Target, a DUF4440 domain-containing protein from Cyanobacteriota: MENDSIEDLEETLQQAMLNSDLAVLDALIADDLVWTMHTGFVSNKESDLEAHRSGVFRFTKLEISDRQIHPFSDDCVVVTLKAEIEGMINAQEFSEVYRFTRVWLQRNNRWQIAAGHVSQIVPLDSQS

Starting nanobody (VHH), numbered sequentially along the chain: QLQLQESGPGLVKPSETLSLTCTVSGGSVTNIYFLWGWIRQPPGKGLEWIGHIQGGRFTIYNPSLENRVTISVDTSKNQFSLKLSSVTAADTAVYYCARTPVFNIRGGIVLFDYRGQGTLVTVSS

Computed backbone of the complex, before any changes:
């Protein structure tokens, strides 16, 4: 029951990221966001939204797997998942696999992402 | 249209500091989804990555050069710069500024999507 709300929010977030829906992203992301990108850069909400607003890139695939929901308290849920991400930056396609960790906090009866970290999954070249 | 233009002295004396500036138009040097970097090609050799800056402040340098390299941003002019100290003749190269989308990093390899025309810097007495 409690995790169904976080699961719905995660699905909403997935669609908002795929569609660059700034209004939904603004609603789901805490003003005090601490976000670490796969490059090691520590970002914030304003920089994250500006990257979407710029329109320089577009996600064409965002497929989620291996999602686990870790309730830490009534007001704190950690989500981990694997994401296969494809898209375009200018004329160049990209395709990468990432591991996400997201921290959802409930404040004022509202769940928002307050922290997160993404790392790149580098495939072992074993068969193809 | 994104354009990258290198500028700076083409001749630098040994032991001095090589200083180059890249002027960016058609994009922002503070956009966190792009790495703003420097690469060089010594005569008769392949391309060597020097380093990059992200978000106007987060730098990563080639370990072989890191003790001599500084990359910085001037947001008011939408420029980023390279300083390479204590140069020798081995630092003679064509220097390029470049942009890399953050999703073009594969297994530690940085794949730029735009590059300037390059500027030859000769280190000579």
């Amino acid at each position: 029951m409690e995790n169904d709300s976080i699961e719905d929010l995660e699905e909403t977030l997935q669609q908002a990221m795929l569609n660059s829906d700034l209004a939904v992203l603004d609603a789901l992301i805490a003003d005090d966001l601490v976000w670490t990108m796969h490059t090691g850069f520590v970002s914030n909400k304003e920089s994250d939204l500006e990257a979407h607003r710029s329109g320089v890139f577009r996600f064409t695939k965002l497929e989620i797997s291996d999602r686990q929901i870790h309730p830490f308290s009534d007001d704190c849920v950690v989500v981990t998942l694997k994401a296969e991400i494809e898209g375009m930056i200018n004329a160049q396609e990209f395709s990468e696999v990432y591991r996400f960790t997201r921290v959802w906090l409930q404040r004022n009866n509202r769940w928002q992402i307050a922290a997160g970290h993404v790392s790149q999954i580098v495939p072992l070249d074993s068969q193809s | 249209q994104l354009q990258l233009q290198e500028s700076g002295p083409g001749l630098v004396k040994p032991s001095e500091t090589l200083s180059l500036t890249c002027t960016v138009s058609g994009g922002s040097v503070t956009n966190i989804y792009f790495l703003w970097g420097w690469i060089r090609q010594p005569p008769g050799k392949g391309l060597e990555w020097i380093g990059h800056i992200q978000g106007g402040r987060f730098t990563i340098y080639n370990p072989s050069l890191e003790n001599r390299v500084t990359i910085s941003v001037d947001t008011s002019k939408n420029q980023f710069s390279l300083k390479l100290s204590s140069v020798t003749a081995a630092d003679t190269a064509v220097y390029y500024c470049a942009r890399t989308p953050v999703f073009n990093i594969r297994g530690g390899i940085v794949l730029f999507d735009y590059r300037g025309q390059g500027t030859l810097v000769t280190v000579s007495s």

All structures and outcomes described here were computed rather than measured.

In trial 1, Arg106Tyr weakened predicted binding. Arg106, in the binder's CDR3, had formed a salt bridge with target Glu96. The tyrosine lay against target Val122 and Pro123 instead, and the pose shifted, suggesting that nonpolar contact did not make up for the charge pair.

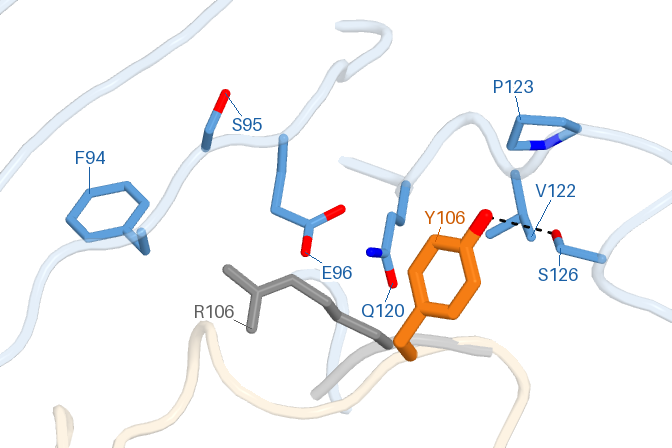
Arg106Tyr near target Glu96, Val122 and Pro123, with the old side chain gray, the new one orange and target residues blue. These views use one predicted model apiece and draw its polar contacts as dashes; a bond that most other predictions lack is treated as absent in the text.

With Leu111Lys in place in trial 2, predicted binding was stronger, and this variant became the parent sequence. Neither residue at this CDR3 position made steady contact with the target, so any effect was presumably indirect. Elsewhere, binder Gly107 gained a backbone hydrogen bond to target Gln120, while binder Tyr33 lost its hydrogen bond to target Asp48.

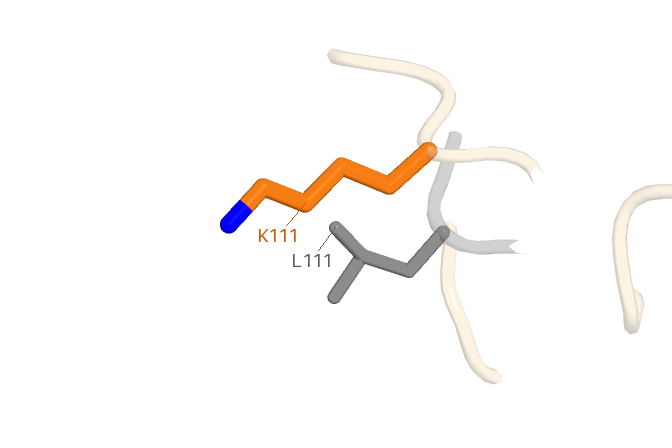
Leu111Lys, with no target residue close enough to be drawn.

In trial 3, Tyr33Glu+Val102Tyr was a large step backward in predicted binding. Tyr33 in CDR1 had rested against target Met37, Ala51 and Phe57, and Val102 in CDR3 against target Met37, His38 and Thr39. The variant could not be placed reliably. A charge in a nonpolar patch or a bulky ring in a tight space could have been responsible.

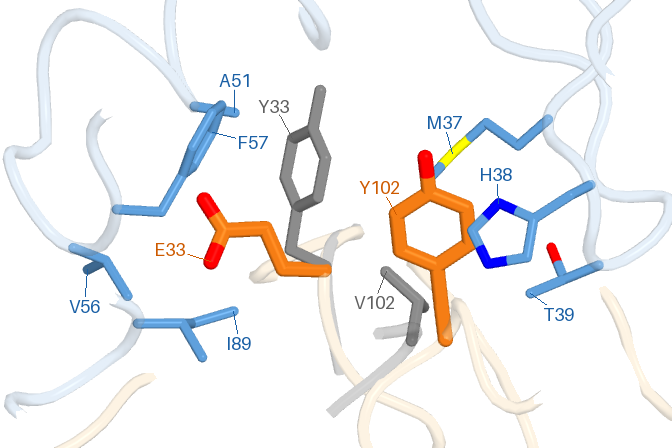
Tyr33Glu+Val102Tyr laid onto the parent pose, near target Met37, His38, Thr39, Ala51 and Phe57.

Gly55Phe greatly weakened predicted binding in trial 4. The CDR2 glycine had only grazed target Phe41, and the variant had no dependable pose. The loop may have lacked room for a ring, or needed a backbone conformation that glycine allows.

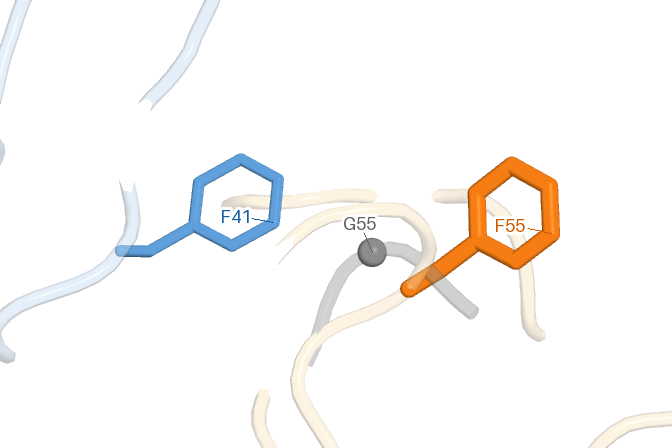
Gly55Phe laid onto the parent pose, beside target Phe41.

With Arg57Val in trial 5, modelled binding was about the same as for the parent sequence, which was retained. Arg57 in CDR2 had leaned on target Phe41 and hydrogen-bonded to the backbone of target Val42, whereas valine hardly reached Phe41. Binder Phe103 also lost contact with target His38. New hydrogen bonds from binder Asn31 and Tyr33 to target Ser54 and Asp48, respectively, may have compensated.

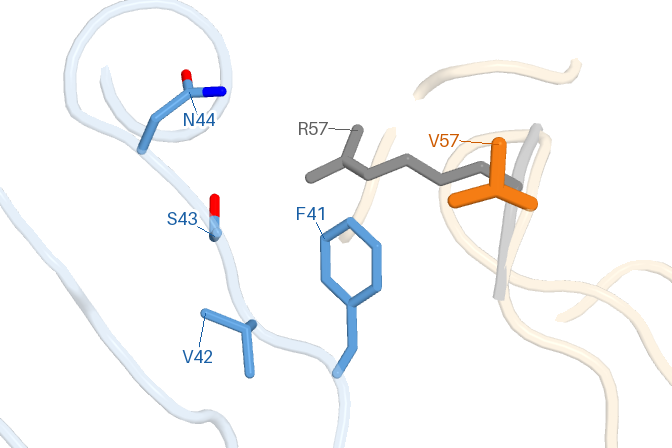
Arg57Val near target Phe41 and Val42.

In trial 6, Arg106Leu was a step backward in computed binding. Leucine touched target Val122 but could not form the salt bridge to target Glu96. Binder Gly107 lost its bond to target Gln120, although binder Tyr33 regained its bond to target Asp48. As with tyrosine, the result suggested that the positive charge was useful here.

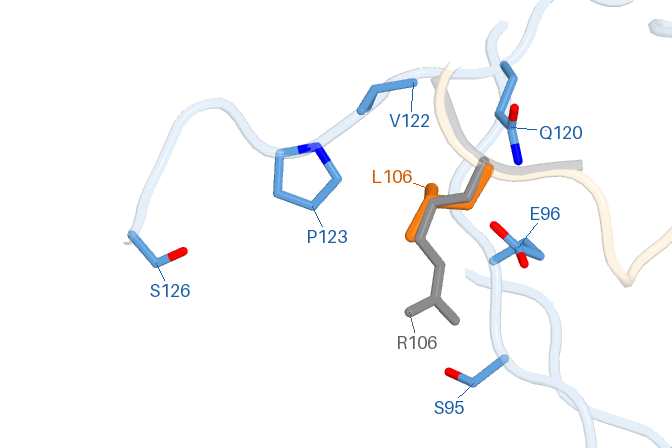
Arg106Leu near target Glu96, Gln120 and Val122.

Phe58Tyr had essentially no effect on predicted binding in trial 7 and was not kept. Both rings at this CDR2 position covered target Gly40 and Phe41. Tyrosine added a hydrogen bond to the backbone of target Thr39, which perhaps only repaid the cost of taking its hydroxyl out of water.

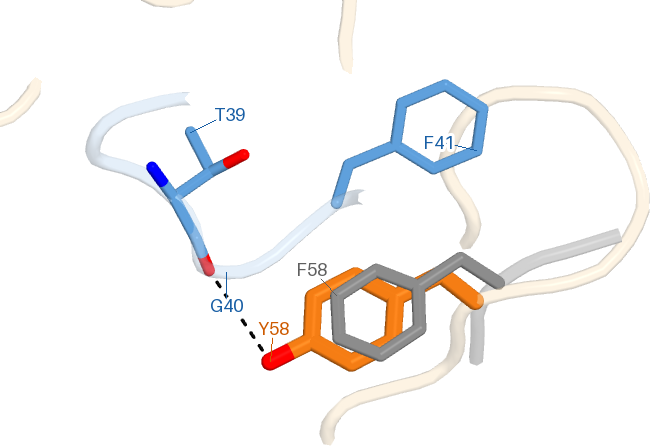
Phe58Tyr near target Thr39, Gly40 and Phe41.

With Ile32Gln+Gln54Met in trial 8, predicted binding was far weaker than for the parent sequence. Ile32 in CDR1 had nestled against target Met37, Phe41 and Ser47, while Gln54 in CDR2 had touched target Thr39 and Phe41 and hydrogen-bonded to Thr39. No reliable pose emerged. One mutation made a hydrophobic contact polar and the other removed a hydrogen-bonding amide, so either could have been costly.

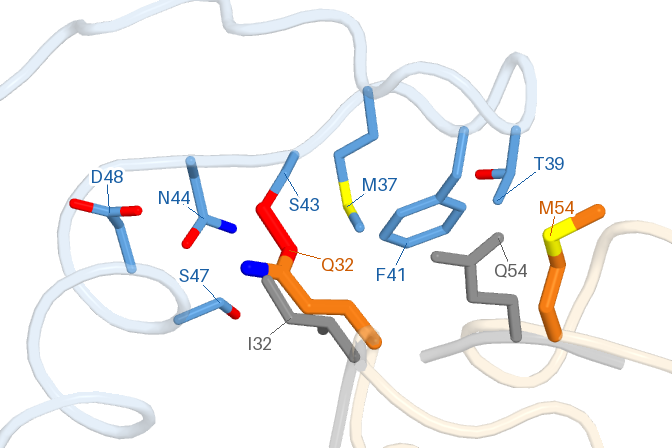
Ile32Gln+Gln54Met near target Met37, Thr39, Phe41 and Ser47.

Val102Met, in trial 9, was a setback for modelled binding. Methionine preserved the contacts with target Met37 and His38, including the backbone hydrogen bond to His38, but neither it nor binder Gln54 packed against target Thr39. The compact, branched valine seemingly fitted this spot better than a long, flexible chain.

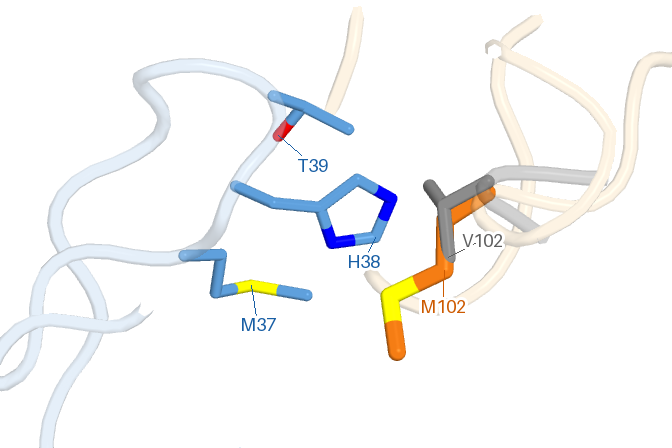
Val102Met near target Met37, His38 and Thr39.

In trial 10, Ile32Ser+Val102Gln sharply weakened predicted binding. Both original binder residues had pressed against target Met37, and the variant's placement was uncertain. Two polar replacements probably disrupted this hydrophobic cluster, although their effects were not separated.

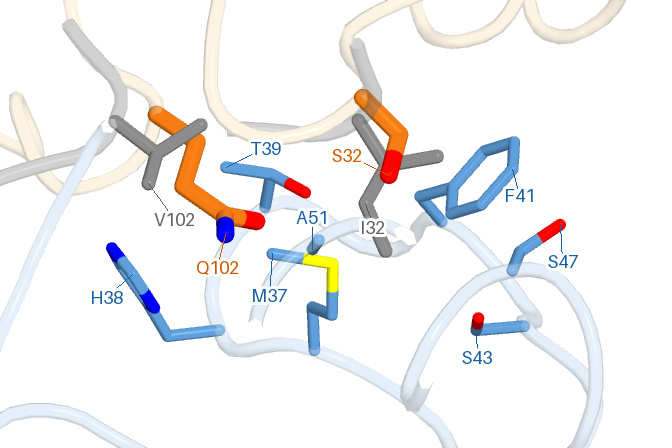
Ile32Ser+Val102Gln laid onto the parent pose, near target Met37, His38, Thr39 and Phe41.

With Phe103Met+Gly107Met in trial 11, computed binding was weaker than for the parent sequence. In CDR3, Met103 kept the phenylalanine's contacts with target Ile89, Phe94 and Tyr98 but exchanged target His38 for Phe57. Binder Met107 touched target Val122 and lacked the glycine's backbone bond to target Gln120. Binder Tyr33 and Gln54 also lost packing against target Phe57 and Thr39, respectively. Removing a ring from aromatic surroundings may have mattered, as may the loss of glycine's flexibility.

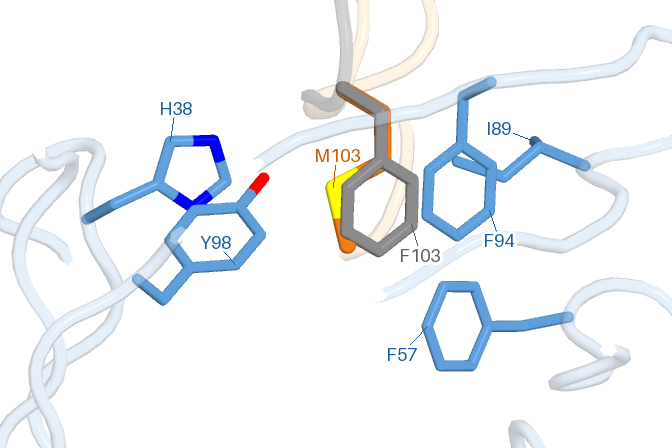
Phe103Met among target His38, Phe57, Ile89, Phe94 and Tyr98.

In trial 12, Arg57His was neither a gain nor a loss in predicted binding, and the parent sequence stood. Histidine stayed against target Phe41 but made no hydrogen bond to target Val42. Together with the valine result, this suggested that the bond was dispensable.

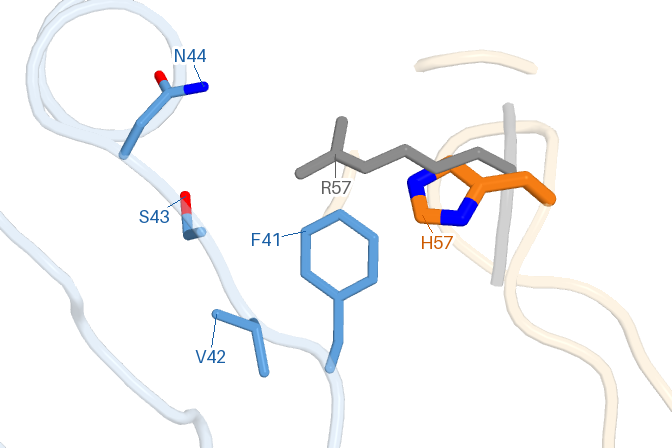
Arg57His near target Phe41 and Val42.

Ile32Phe+Phe58Leu+Asp113Glu weakened modelled binding in trial 13. Each binder position kept its target neighbours: Met37, Phe41 and Ser47 for position 32, Gly40 and Phe41 for position 58, and, marginally, Gln92 for position 113 in CDR3. Binder Phe34 lost contact with target Ile89, while binder Phe103 gained target Phe57. Altered side-chain shapes may have worsened the fit, but the contacts did not single out a cause.

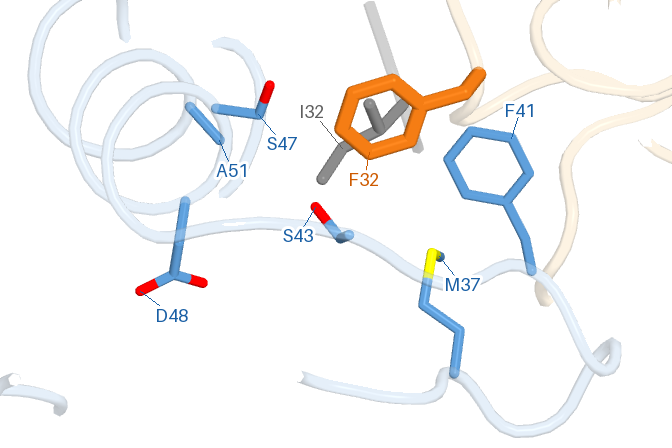
Ile32Phe near target Met37, Phe41 and Ser47.

With Asn31Phe+Arg57Tyr+Ile105Leu in trial 14, predicted binding was stronger, and all three mutations entered the parent sequence. Asn31 in CDR1 had merely brushed target Ser54 and Val56, whereas phenylalanine settled against target Ala51 and Val56. Binder Tyr57 reproduced the arginine's interactions with target Phe41 and Val42. In CDR3, Leu105 gave up the backbone bond to target Gln120 and only skimmed target Thr39 and Glu96. Neighbouring binder Asn104 gained contact with target Phe94, a hydrogen bond to the backbone of target Glu93, and another from its own backbone to Glu96. Binder Gln54 and Val102 lost packing against target Thr39 and Met37, respectively, and binder Gly107 lost its bond to Gln120. The added nonpolar contact and rearranged CDR3 bonds plausibly outweighed these losses, though no single mutation could be credited.

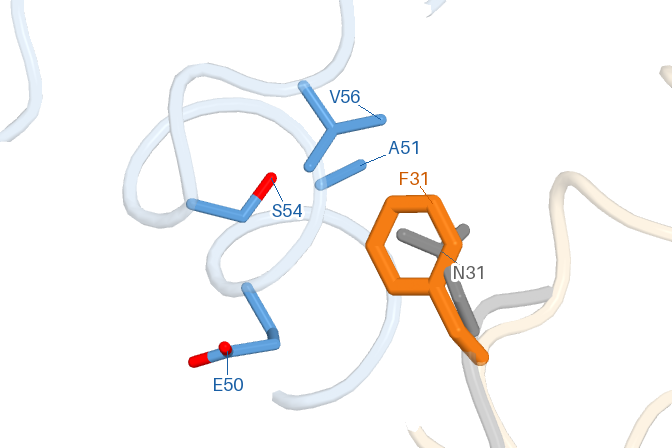
Asn31Phe near target Glu50, Ala51, Ser54 and Val56.

In trial 15, Tyr33Met+Val110Leu was an improvement in computed binding over the parent sequence, and both mutations were carried forward. Binder Tyr33 had contacted target Met37 and Ala51, whereas methionine reached target Ala51, Phe57 and Ile89. Binder Phe31 also picked up target Glu50. The flexible methionine may have followed this hydrophobic surface better. Position 110 in CDR3 had no steady target contact before or after, but an indirect contribution remained possible.

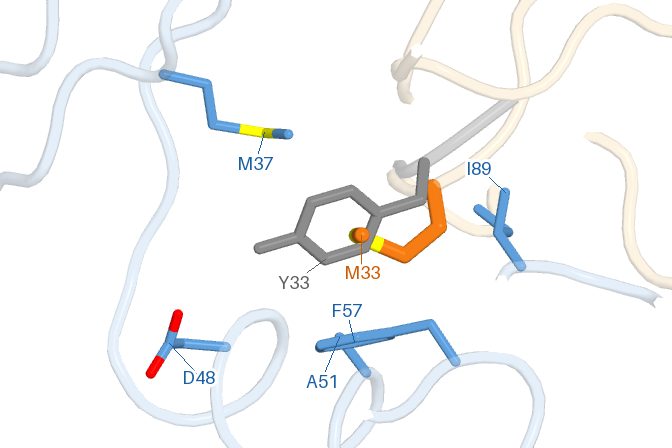
Tyr33Met near target Met37, Ala51, Phe57 and Ile89.

Arg99Ser+Val102Ser+Phe103Thr weakened predicted binding in trial 16. Within CDR3, Ser99 lost the arginine's slight contact with target Asn90, Ser102 kept only the backbone bond to target His38, and Thr103 kept target Phe94 but lost target His38, Ile89 and Tyr98. Among other shifts, binder Leu105 gained a backbone bond to target Gln120, while binder Asn104 lost its bond to target Glu93. The small polar side chains probably left too much of the hydrophobic surface uncovered.

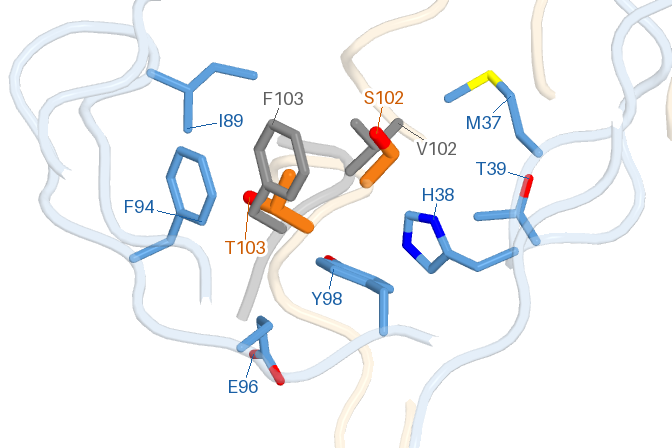
Val102Ser+Phe103Thr near target Met37, His38, Ile89, Phe94 and Tyr98.

The best design, from trial 15, carried Asn31Phe+Tyr33Met+Arg57Tyr+Ile105Leu+Val110Leu+Leu111Lys. It was predicted to bind far better than the starting nanobody, with a confidently modelled interface.

Final sequence: QLQLQESGPGLVKPSETLSLTCTVSGGSVTFIMFLWGWIRQPPGKGLEWIGHIQGGYFTIYNPSLENRVTISVDTSKNQFSLKLSSVTAADTAVYYCARTPVFNLRGGILKFDYRGQGTLVTVSS

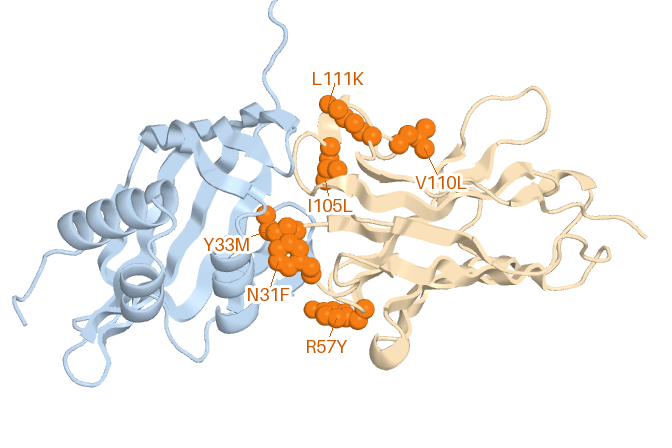
The final complex, with the target pale blue, the binder pale orange and side chains that differ from the start as orange spheres.

Overall, the predictions favored a binder that covered target Met37, Phe41, Ala51, Val56, Phe57, Ile89 and Phe94 with well-fitted hydrophobic side chains. On the binder, this meant branched aliphatic residues at 32 and 102 and aromatic rings at 58 and 103, supported by Phe34 and Pro101, which were never varied. Phenylalanine at 31 and methionine at 33 extended this surface, although each arrived with other mutations. Hydrogen bonds from binder Gln54, Val102 and Asn104 tied the loops to target Thr39, His38, Glu93 and Glu96. Arginine was preferred over tyrosine or leucine at binder position 106, though in the final model it lay against target Pro123 without the earlier salt bridge. Binder position 57 tolerated varied side chains, and lysine was favored over leucine at 111 despite having no steady target contact. The predictions disfavored variants that put polar or charged residues at binder positions 32, 33, 102 and 103, enlarged Val102, or replaced Gly55 with a bulky ring, although only Val102Met and Gly55Phe among these were tested alone.